Client: The target is an OmpR/PhoB-type domain-containing protein from Hyphomicrobiales.

Its sequence, possibly a single domain, is: MHTLEERVRQLEEILAPSSVDIPVEWGLTITEKRVYACLASRAMASKAMIFQSLYSDQLEEPDPRIIDVFVCKLRKKLKPFGIAIATVRGEGYAL

The starting antibody Fv, numbered sequentially along each chain, is: VH: QVQLVQSGAEVKKPGASVKVSCKAFGVIPTFSAVHWVRQAPGQGLEWVGWISTSEGSTNYAQKFQGRVTMTRDTSISTAYMELSRLRSDDTAVYYCARRRGYESGLAIWGQGTMVTVSS VL: DIQMTQSPSSVSASVGDRVTIACRASESIGSSLNWYQQRPGKAPQLLIYAADILQSGVPSRFSGSGSGTDFTLTINSLQPEDFATYYCQQDYEYPFTFGGGTKLEIK

A model of the two together, with the target as the first chain:
């Protein structure tokens, strides 16, 4: 029997949006793929939207600043491929 | 190949409004924001804002907040920028521009629309 | 807002010269910097994005460098068609902002 954590990881892989093309060479983790897909599916995503797309079953709202960390990691990994993520100060992020 | 074609030149009096159109041909649907950039005669480039053609959401530079309205008609692949309460210092060429895909930089530009505001 | 400062505001050079144009951001923008060329009466054209990536179809004599706050556009062996105005622009944070431009003129 798989652990609950392992099953959640498997479900996250299945639930990644299939309509957003994410090349393997970008080296994105599952969570980073989800953040990128959220940004790519809309003109602008608030930190709350991104957080809810990742952790929608959370009863207590953790600090949305974790999204800034994922965006920082995405910016680093995506720079060699010429992809920029723009900040909307006080709100969120956009491609 | 994506091409942006803008409406023709406009001459307006102070206090009037102008609406500039930007029609896309050969659109790639992966990223759909249309940016508006203006350039007063002999001056540099100034970002006005953008509109998402898929969602209709907008982001305006603070300078234009309250005077600019961006809209779109997805059925004809056209974005619009309307600027109200025109002043003489709104005289400029207004460009629409977009990214080619997810890669950064405004790679695709319209030809520009001259808007002249004079009494 | 992030202010972009270009220098020099104009430069005179001869065909075959090497020219550098500087762009400084008022706060760190990582590598989120683009360069545009604008010939008189024409729309701007993207030359370089993400600080140092050449846009498709742009001659290899153009190059970009820098990260953080200090960026440089270099044109090696100037050609007659390179006499134009050049703009840097950040896309790190809205509102997007442009440098004031550098006019490159024939000597």
């Amino acid at each position: 029997m798989h652990t609950l954590e392992e099953r959640v990881r498997q479900l996250e892989e299945i639930l990644a949006p299939s309509s957003v093309d994410i090349p393997v060479e970008w080296g994105l983790t599952i969570t980073e793929k989800r953040v990128y897909a959220c940004l790519a599916s809309r003109a602008m995503a608030s930190k709350a939207m991104i957080f809810q797309s990742l952790y929608s079953d959370q009863l207590e709202e953790p600090d949305p600043r974790i999204i800034d960390v994922f965006v920082c990691k995405l910016r680093k990994k995506l720079k060699p491929f010429g992809i920029a993520i723009a900040t909307v100060r006080g709100e969120g992020y956009a491609l | 190949q994506v091409q942006l074609v803008q409406s023709g030149a406009e001459v307006k009096k102070p206090g009037a409004s102008v609406k500039v159109s930007c029609k896309a041909f050969g659109v790639i649907p992966t990223f759909s924001a249309v940016h508006w950039v203006r350039q007063a005669p002999g001056q540099g480039l100034e970002w006005v804002g953008w509109i998402s053609t898929s969602e209709g959401s907008t982001n305006y530079a603070q300078k234009f907040q309250g005077r600019v309205t961006m809209t779109r008609d997805t059925s004809i692949s056209t974005a619009y920028m309307e600027l109200s309460r025109l002043r003489s210092d709104d005289t400029a060429v207004y460009y629409c521009a977009r990214r080619r895909g997810y890669e950064s930089g405004l790679a695709i530009w319209g030809q520009g629309t001259m808007v002249t505001v004079s009494s | 807002d992030i202010q972009m400062t270009q220098s020099p505001s104009s430069v005179s050079a001869s065909v075959g010269d090497r020219v550098t144009i500087a762009c400084r951001a008022s706060e760190s923008i990582g590598s989120s910097l683009n360069w545009y060329q604008q010939r008189p009466g024409k729309a701007p054209q993207l030359l370089i994005y993400a600080a140092d990536i050449l846009q498709s179809g742009v001659p290899s004599r153009f190059s970009g460098s820098g990260s953080g706050t200090d960026f440089t556009l270099t044109i090696n062996s100037l050609q007659p068609e390179d006499f134009a105005t050049y703009y840097c622009q950040q896309d790190y944070e809205y509102p997007f902002t442009f440098g004031g431009g550098t006019k490159l003129e024939i000597k």

Consultant: The structures and binding effects here may be plausible, but all are computed, not measured.

Client: How does a candidate with heavy Ser104Asn and light Tyr94His fare?

Consultant: The modelled interface deteriorates sharply. In the starting design, heavy Ser104 in CDR-H3 hydrogen-bonds to the backbone of target Gly82 through both its backbone and its hydroxyl. Light Tyr94 in CDR-L3 lies against target Ala86 and Val88 and shares a backbone hydrogen bond with Thr87. The candidate has no reliable pose, and neither change can be blamed alone.

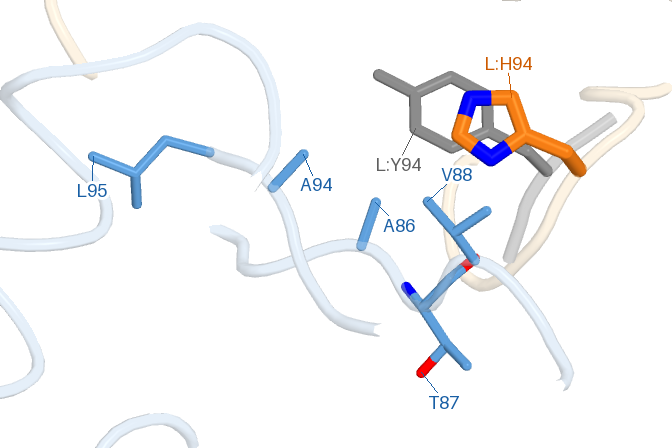
Light Tyr94His is laid onto the earlier pose, with the old side chain gray, the new one orange and target residues, including Ala86, Thr87 and Val88, blue. Each close-up shows one of several predicted models, with close polar atoms joined by dashes; a bond that most other predictions lack is treated as absent in the text.

Client: What about heavy Glu55Asp with light Ile53Phe?

Consultant: The modelled interaction gets much weaker. Heavy Glu55 in CDR-H2 rests against target Arg42 and hydrogen-bonds to the backbone of Ala43, while light Ile53 in CDR-L2 grazes target Lys79 through Gly82. Aspartate may be too short to keep that bond, or phenylalanine too bulky, but there is no dependable pose to check.

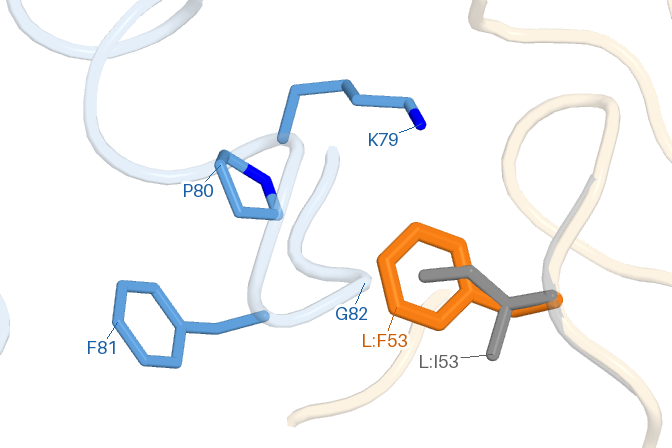
Light Ile53Phe is overlaid on the earlier pose beside target Lys79 through Gly82.

Client: And heavy Glu103Leu with light Ser31Tyr?

Consultant: Together they make the modelled interface deteriorate badly. Heavy Glu103 in CDR-H3 only brushes target Phe81, Gly82 and Ile83, and light Ser31 in CDR-L1 sits against target Lys79. A tyrosine ring might crowd that lysine, though the new contacts are uncertain and the two effects cannot be separated.

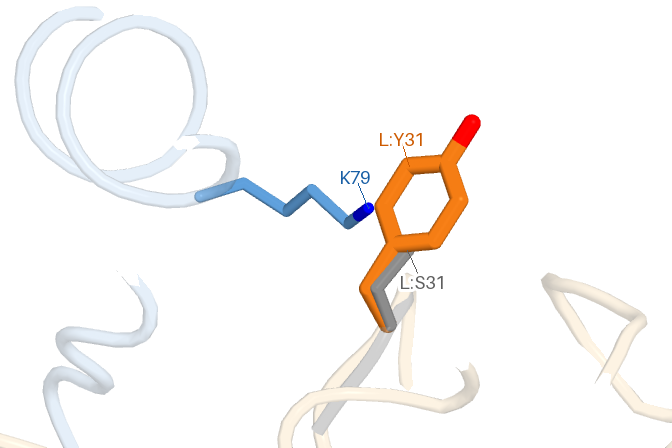
Light Ser31Tyr is placed on the earlier pose next to target Lys79.

Client: What does light Ile53Val do alone?

Consultant: It leaves the modelled interaction far weaker, with no trustworthy pose. Valine is just one carbon smaller, and isoleucine's faint contact with target Lys79 through Gly82 does not explain so large a loss.

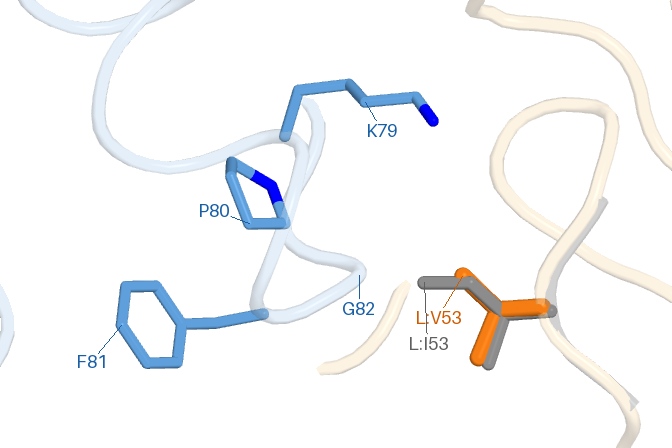
Light Ile53Val appears with target Lys79, Pro80, Phe81 and Gly82.

Client: How about heavy Ser52Ile?

Consultant: The modelled interface deteriorates. This CDR-H2 serine just reaches target Ala43. A branched, nonpolar side chain may fit poorly where a small polar one sits, although the candidate cannot be placed with confidence. The starting sequence remains the working design.

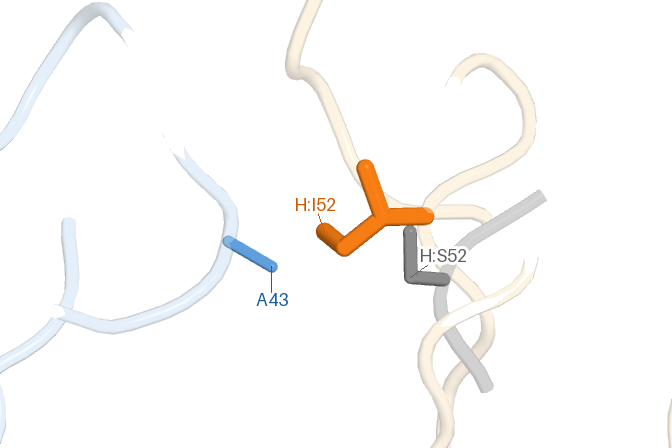
Heavy Ser52Ile is shown beside target Ala43.

Client: What happens with heavy Phe31Arg, light Glu27Gln and light Tyr94Leu?

Consultant: The modelled interface improves, and all three enter the working design. In CDR-H1, heavy Phe31 leans on target Leu95, whereas arginine lies against target Ser41 and hydrogen-bonds to the backbones of Ala40 and Ser41. Those residues end a helix, where exposed carbonyls often suit arginine's hydrogen-bond donors.

Light Gln27 in CDR-L1 gives up glutamate's salt bridge to target Arg89 and hardly contacts it. Light Leu94 keeps the backbone bond to target Thr87 and the packing against Val88, but not against Ala86. Arginine looks the likeliest source of the gain, though this candidate does not isolate it.

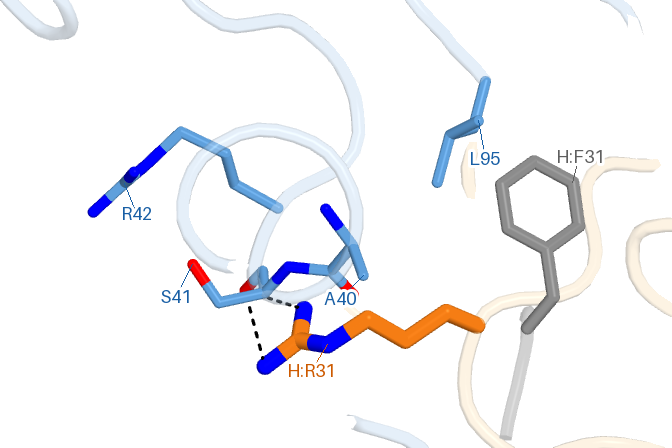
Heavy Phe31Arg is drawn with target Ala40, Ser41, Arg42 and Leu95.

Client: And heavy Arg31Phe, keeping both light changes?

Consultant: The modelled interaction gets weaker. Phenylalanine settles against target Pro17 and Ser41, but its ring cannot make the hydrogen bonds to Ala40 and Ser41. This isolates a benefit from heavy Arg31, probably through those bonds, and the arginine stays.

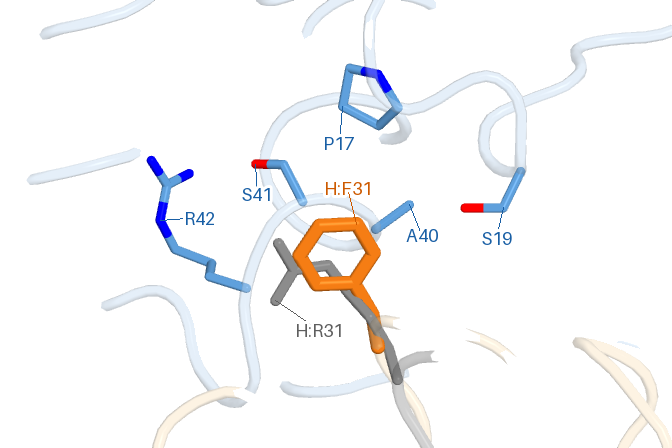
Heavy Arg31Phe is seen near target Pro17, Ala40 and Ser41.

Client: What comes of heavy Asn59Gln, Glu103Asp and Ser104Leu?

Consultant: The modelled interface deteriorates severely. In the working design, heavy Asn59 in CDR-H2 skims target Val88, heavy Glu103 skims target Phe81 and Gly82, and heavy Ser104 bonds backbone to backbone with Gly82. Leucine could obstruct that close approach, but with three changes and no reliable pose, this is conjecture.

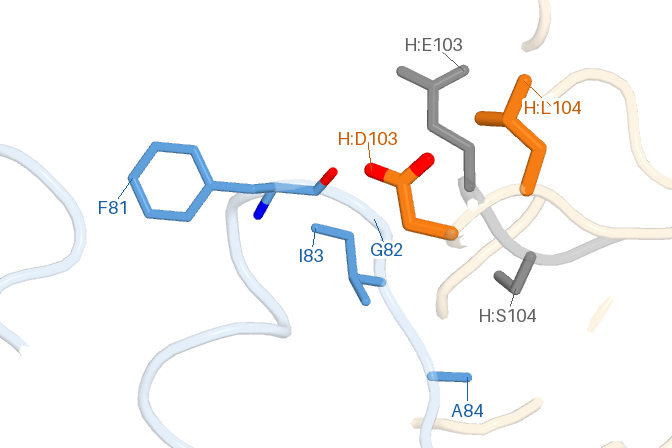
Heavy Ser104Leu and Glu103Asp are laid onto the earlier pose beside target Phe81 through Ala84.

Client: How does heavy Ser52Leu compare with the working design?

Consultant: Its modelled interaction is much weaker. Leucine presses against target Ala43, which serine only grazes, so added contact is no guarantee of a gain. Since isoleucine also loses ground here, the position seems to prefer something small or polar.

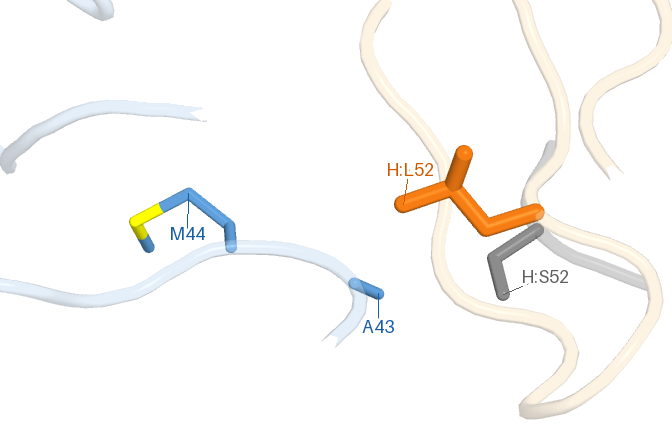
Heavy Ser52Leu appears alongside target Ala43 and Met44.

Client: What about heavy Ser104Trp with light Ser32Thr?

Consultant: There is a large deterioration in the modelled interface, and no pose is convincing. Tryptophan may be too big to let heavy position 104 keep its backbone bond to target Gly82. Light Ser32 in CDR-L1 has only marginal contact with target Ala84, but threonine's extra methyl could also contribute.

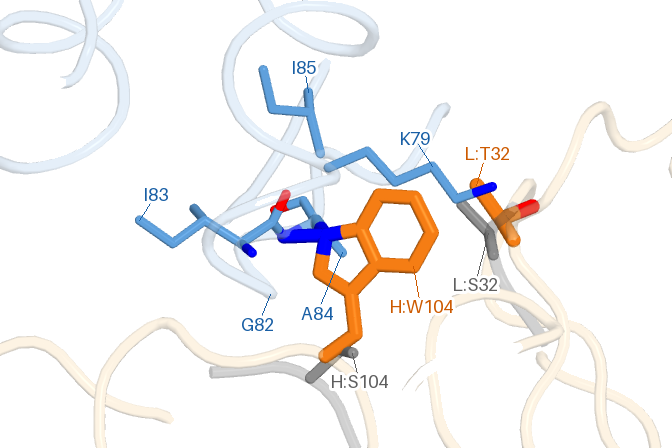
Heavy Ser104Trp and light Ser32Thr are shown with target Lys79, Gly82 and Ala84.

Client: And heavy Ser104Phe with light Tyr92Arg and Glu93Ile?

Consultant: The modelled interaction becomes far weaker. In the working design's CDR-L3, light Tyr92 lies against target Arg75 and uses its backbone to hydrogen-bond with Arg75 and Thr87. Light Glu93 contacts target Thr87 and forms a salt bridge with Arg89. The changes remove that acid, would put a positive charge near target Arg75, and add bulk where heavy Ser104 bonds to target Gly82. Any of these could hurt, and the new arrangement is unresolved.

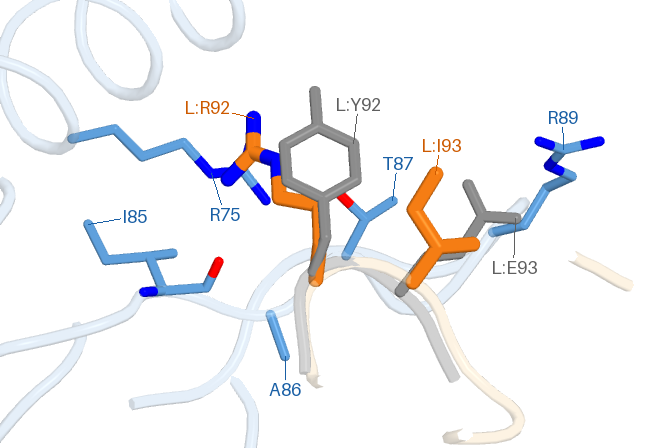
Light Tyr92Arg and Glu93Ile are overlaid on the earlier pose near target Arg75, Thr87 and Arg89.

Client: What do heavy Arg99Ile, light Ser31Gln and light Tyr92Gln give?

Consultant: The modelled interface deteriorates steeply. Heavy Arg99 in CDR-H3 hydrogen-bonds to the backbone of target Leu95, which an isoleucine side chain cannot do. The glutamines may also disturb the packing of light Ser31 against target Lys79 and of light Tyr92 against target Arg75. Without a credible pose, these remain possibilities.

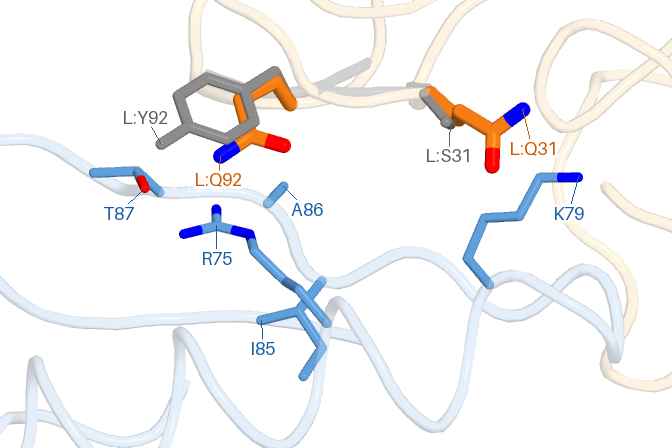
Light Tyr92Gln and Ser31Gln are placed on the earlier pose with target Arg75, Lys79 and Thr87.

Client: How does heavy Ser104Ala fare?

Consultant: The modelled interaction gets stronger, and alanine joins the working design. It keeps the backbone hydrogen bond to target Gly82, so the hydroxyl appears dispensable. A small methyl group plausibly suits a spot where two backbones meet. That fits the losses with asparagine, leucine, tryptophan and phenylalanine, although each of those comes with other changes.

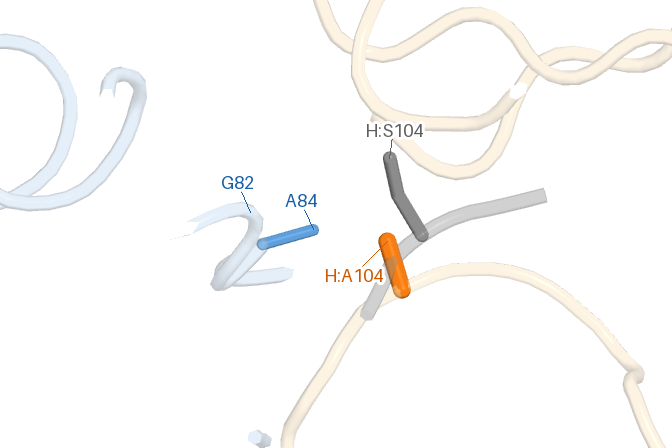
Heavy Ser104Ala is drawn beside target Gly82 and Ala84.

Client: What about heavy Ser57Trp with heavy Glu103Leu?

Consultant: With this pair the modelled interface improves, and both are carried forward. Heavy Ser57 in CDR-H2 scarcely reaches target Ala43, whereas tryptophan spreads over Ala43, Met44 and Val88, a nonpolar patch suited to its broad ring. Heavy Leu103 nestles against target Gly82, which glutamate only brushes.

Better nonpolar packing is a reasonable explanation, but neither change earns the credit alone. Heavy Glu103Leu also appears in the earlier loss with light Ser31Tyr, which casts suspicion on that tyrosine, though the surrounding sequence differs.

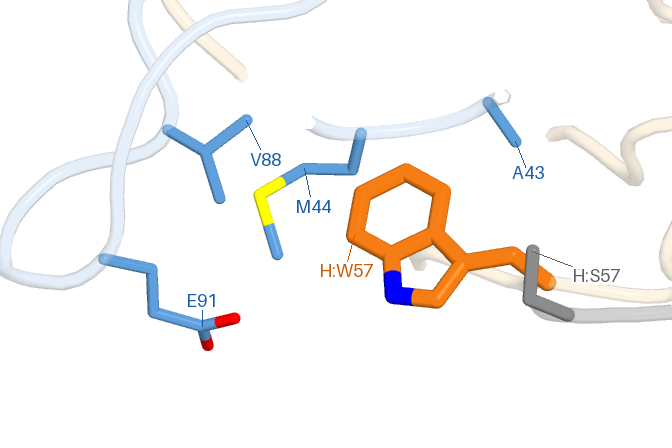
Heavy Ser57Trp is shown with target Ala43, Met44, Val88 and Glu91.

Client: And heavy Trp57Met with light Asp91Asn and Tyr92Phe?

Consultant: The modelled interaction is essentially unchanged, so the working design stands. Heavy Met57 still covers target Ala43 and Met44 but loses the packing against Val88. Light Asn91 in CDR-L3, like aspartate, only skirts target Ala84 through Ala86. Light Phe92 retains tyrosine's contacts with target Arg75 and Thr87, suggesting that the hydroxyl matters little, although the three effects could offset one another.

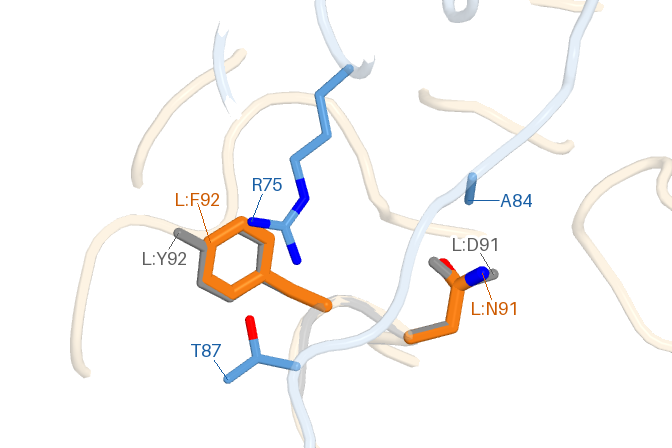
Light Tyr92Phe and Asp91Asn appear near target Arg75, Ala84 and Thr87, with the old binder laid onto the new pose.

Client: Which candidate comes out best overall?

Consultant: It is the one carrying heavy Phe31Arg, Ser57Trp, Glu103Leu and Ser104Ala with light Glu27Gln and Tyr94Leu. Its modelled interaction is far stronger than the starting design's, and its interface is predicted with confidence.

Its sequence is: VH: QVQLVQSGAEVKKPGASVKVSCKAFGVIPTRSAVHWVRQAPGQGLEWVGWISTSEGWTNYAQKFQGRVTMTRDTSISTAYMELSRLRSDDTAVYYCARRRGYLAGLAIWGQGTMVTVSS VL: DIQMTQSPSSVSASVGDRVTIACRASQSIGSSLNWYQQRPGKAPQLLIYAADILQSGVPSRFSGSGSGTDFTLTINSLQPEDFATYYCQQDYELPFTFGGGTKLEIK

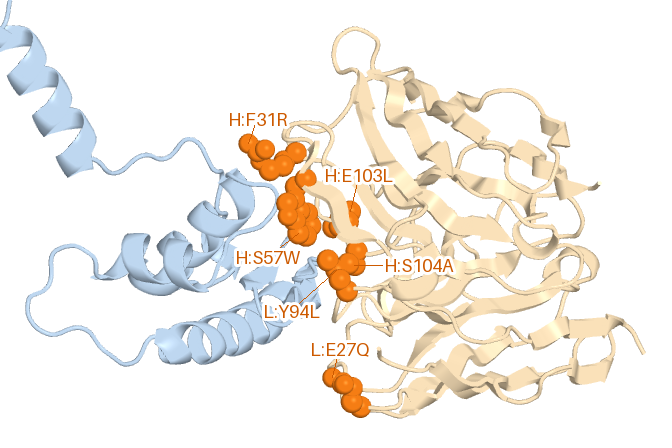
The whole final complex shows the target in pale blue and the binder in pale orange, with side chains that differ from the start as orange spheres.

Client: What does this target want from a binder?

Consultant: The predictions favor hydrogen bonds to its exposed backbone, supported by nonpolar packing. On the heavy chain, long polar side chains supply the bonds: Arg31 reaches target Ala40 and Ser41, Glu55 reaches target Ala43, Arg99 reaches target Leu95, and Tyr102 reaches target Ala40. They also favor a large nonpolar residue at heavy 57 over target Ala43 and Met44, and a small heavy Ala104 beside Leu103 at target Gly82.

On the light chain, the favored design holds target Thr87 through the backbones of positions 92 and 94, with an aromatic ring at 92 against target Arg75. Acidic light Asp52 and Glu93 pair with target Lys79 and Arg89, respectively. Heavy Trp50, light Tyr49 and light Phe96 add aromatic packing, though no candidate varies them.

The predictions argue against isoleucine or leucine at heavy 52 and against replacing light Ile53. Less certainly, because the changes come in groups, they disfavor bulk at heavy 104 or light 31, shortening heavy Glu55, and giving up heavy Arg99, light Glu93 or the ring at light 92.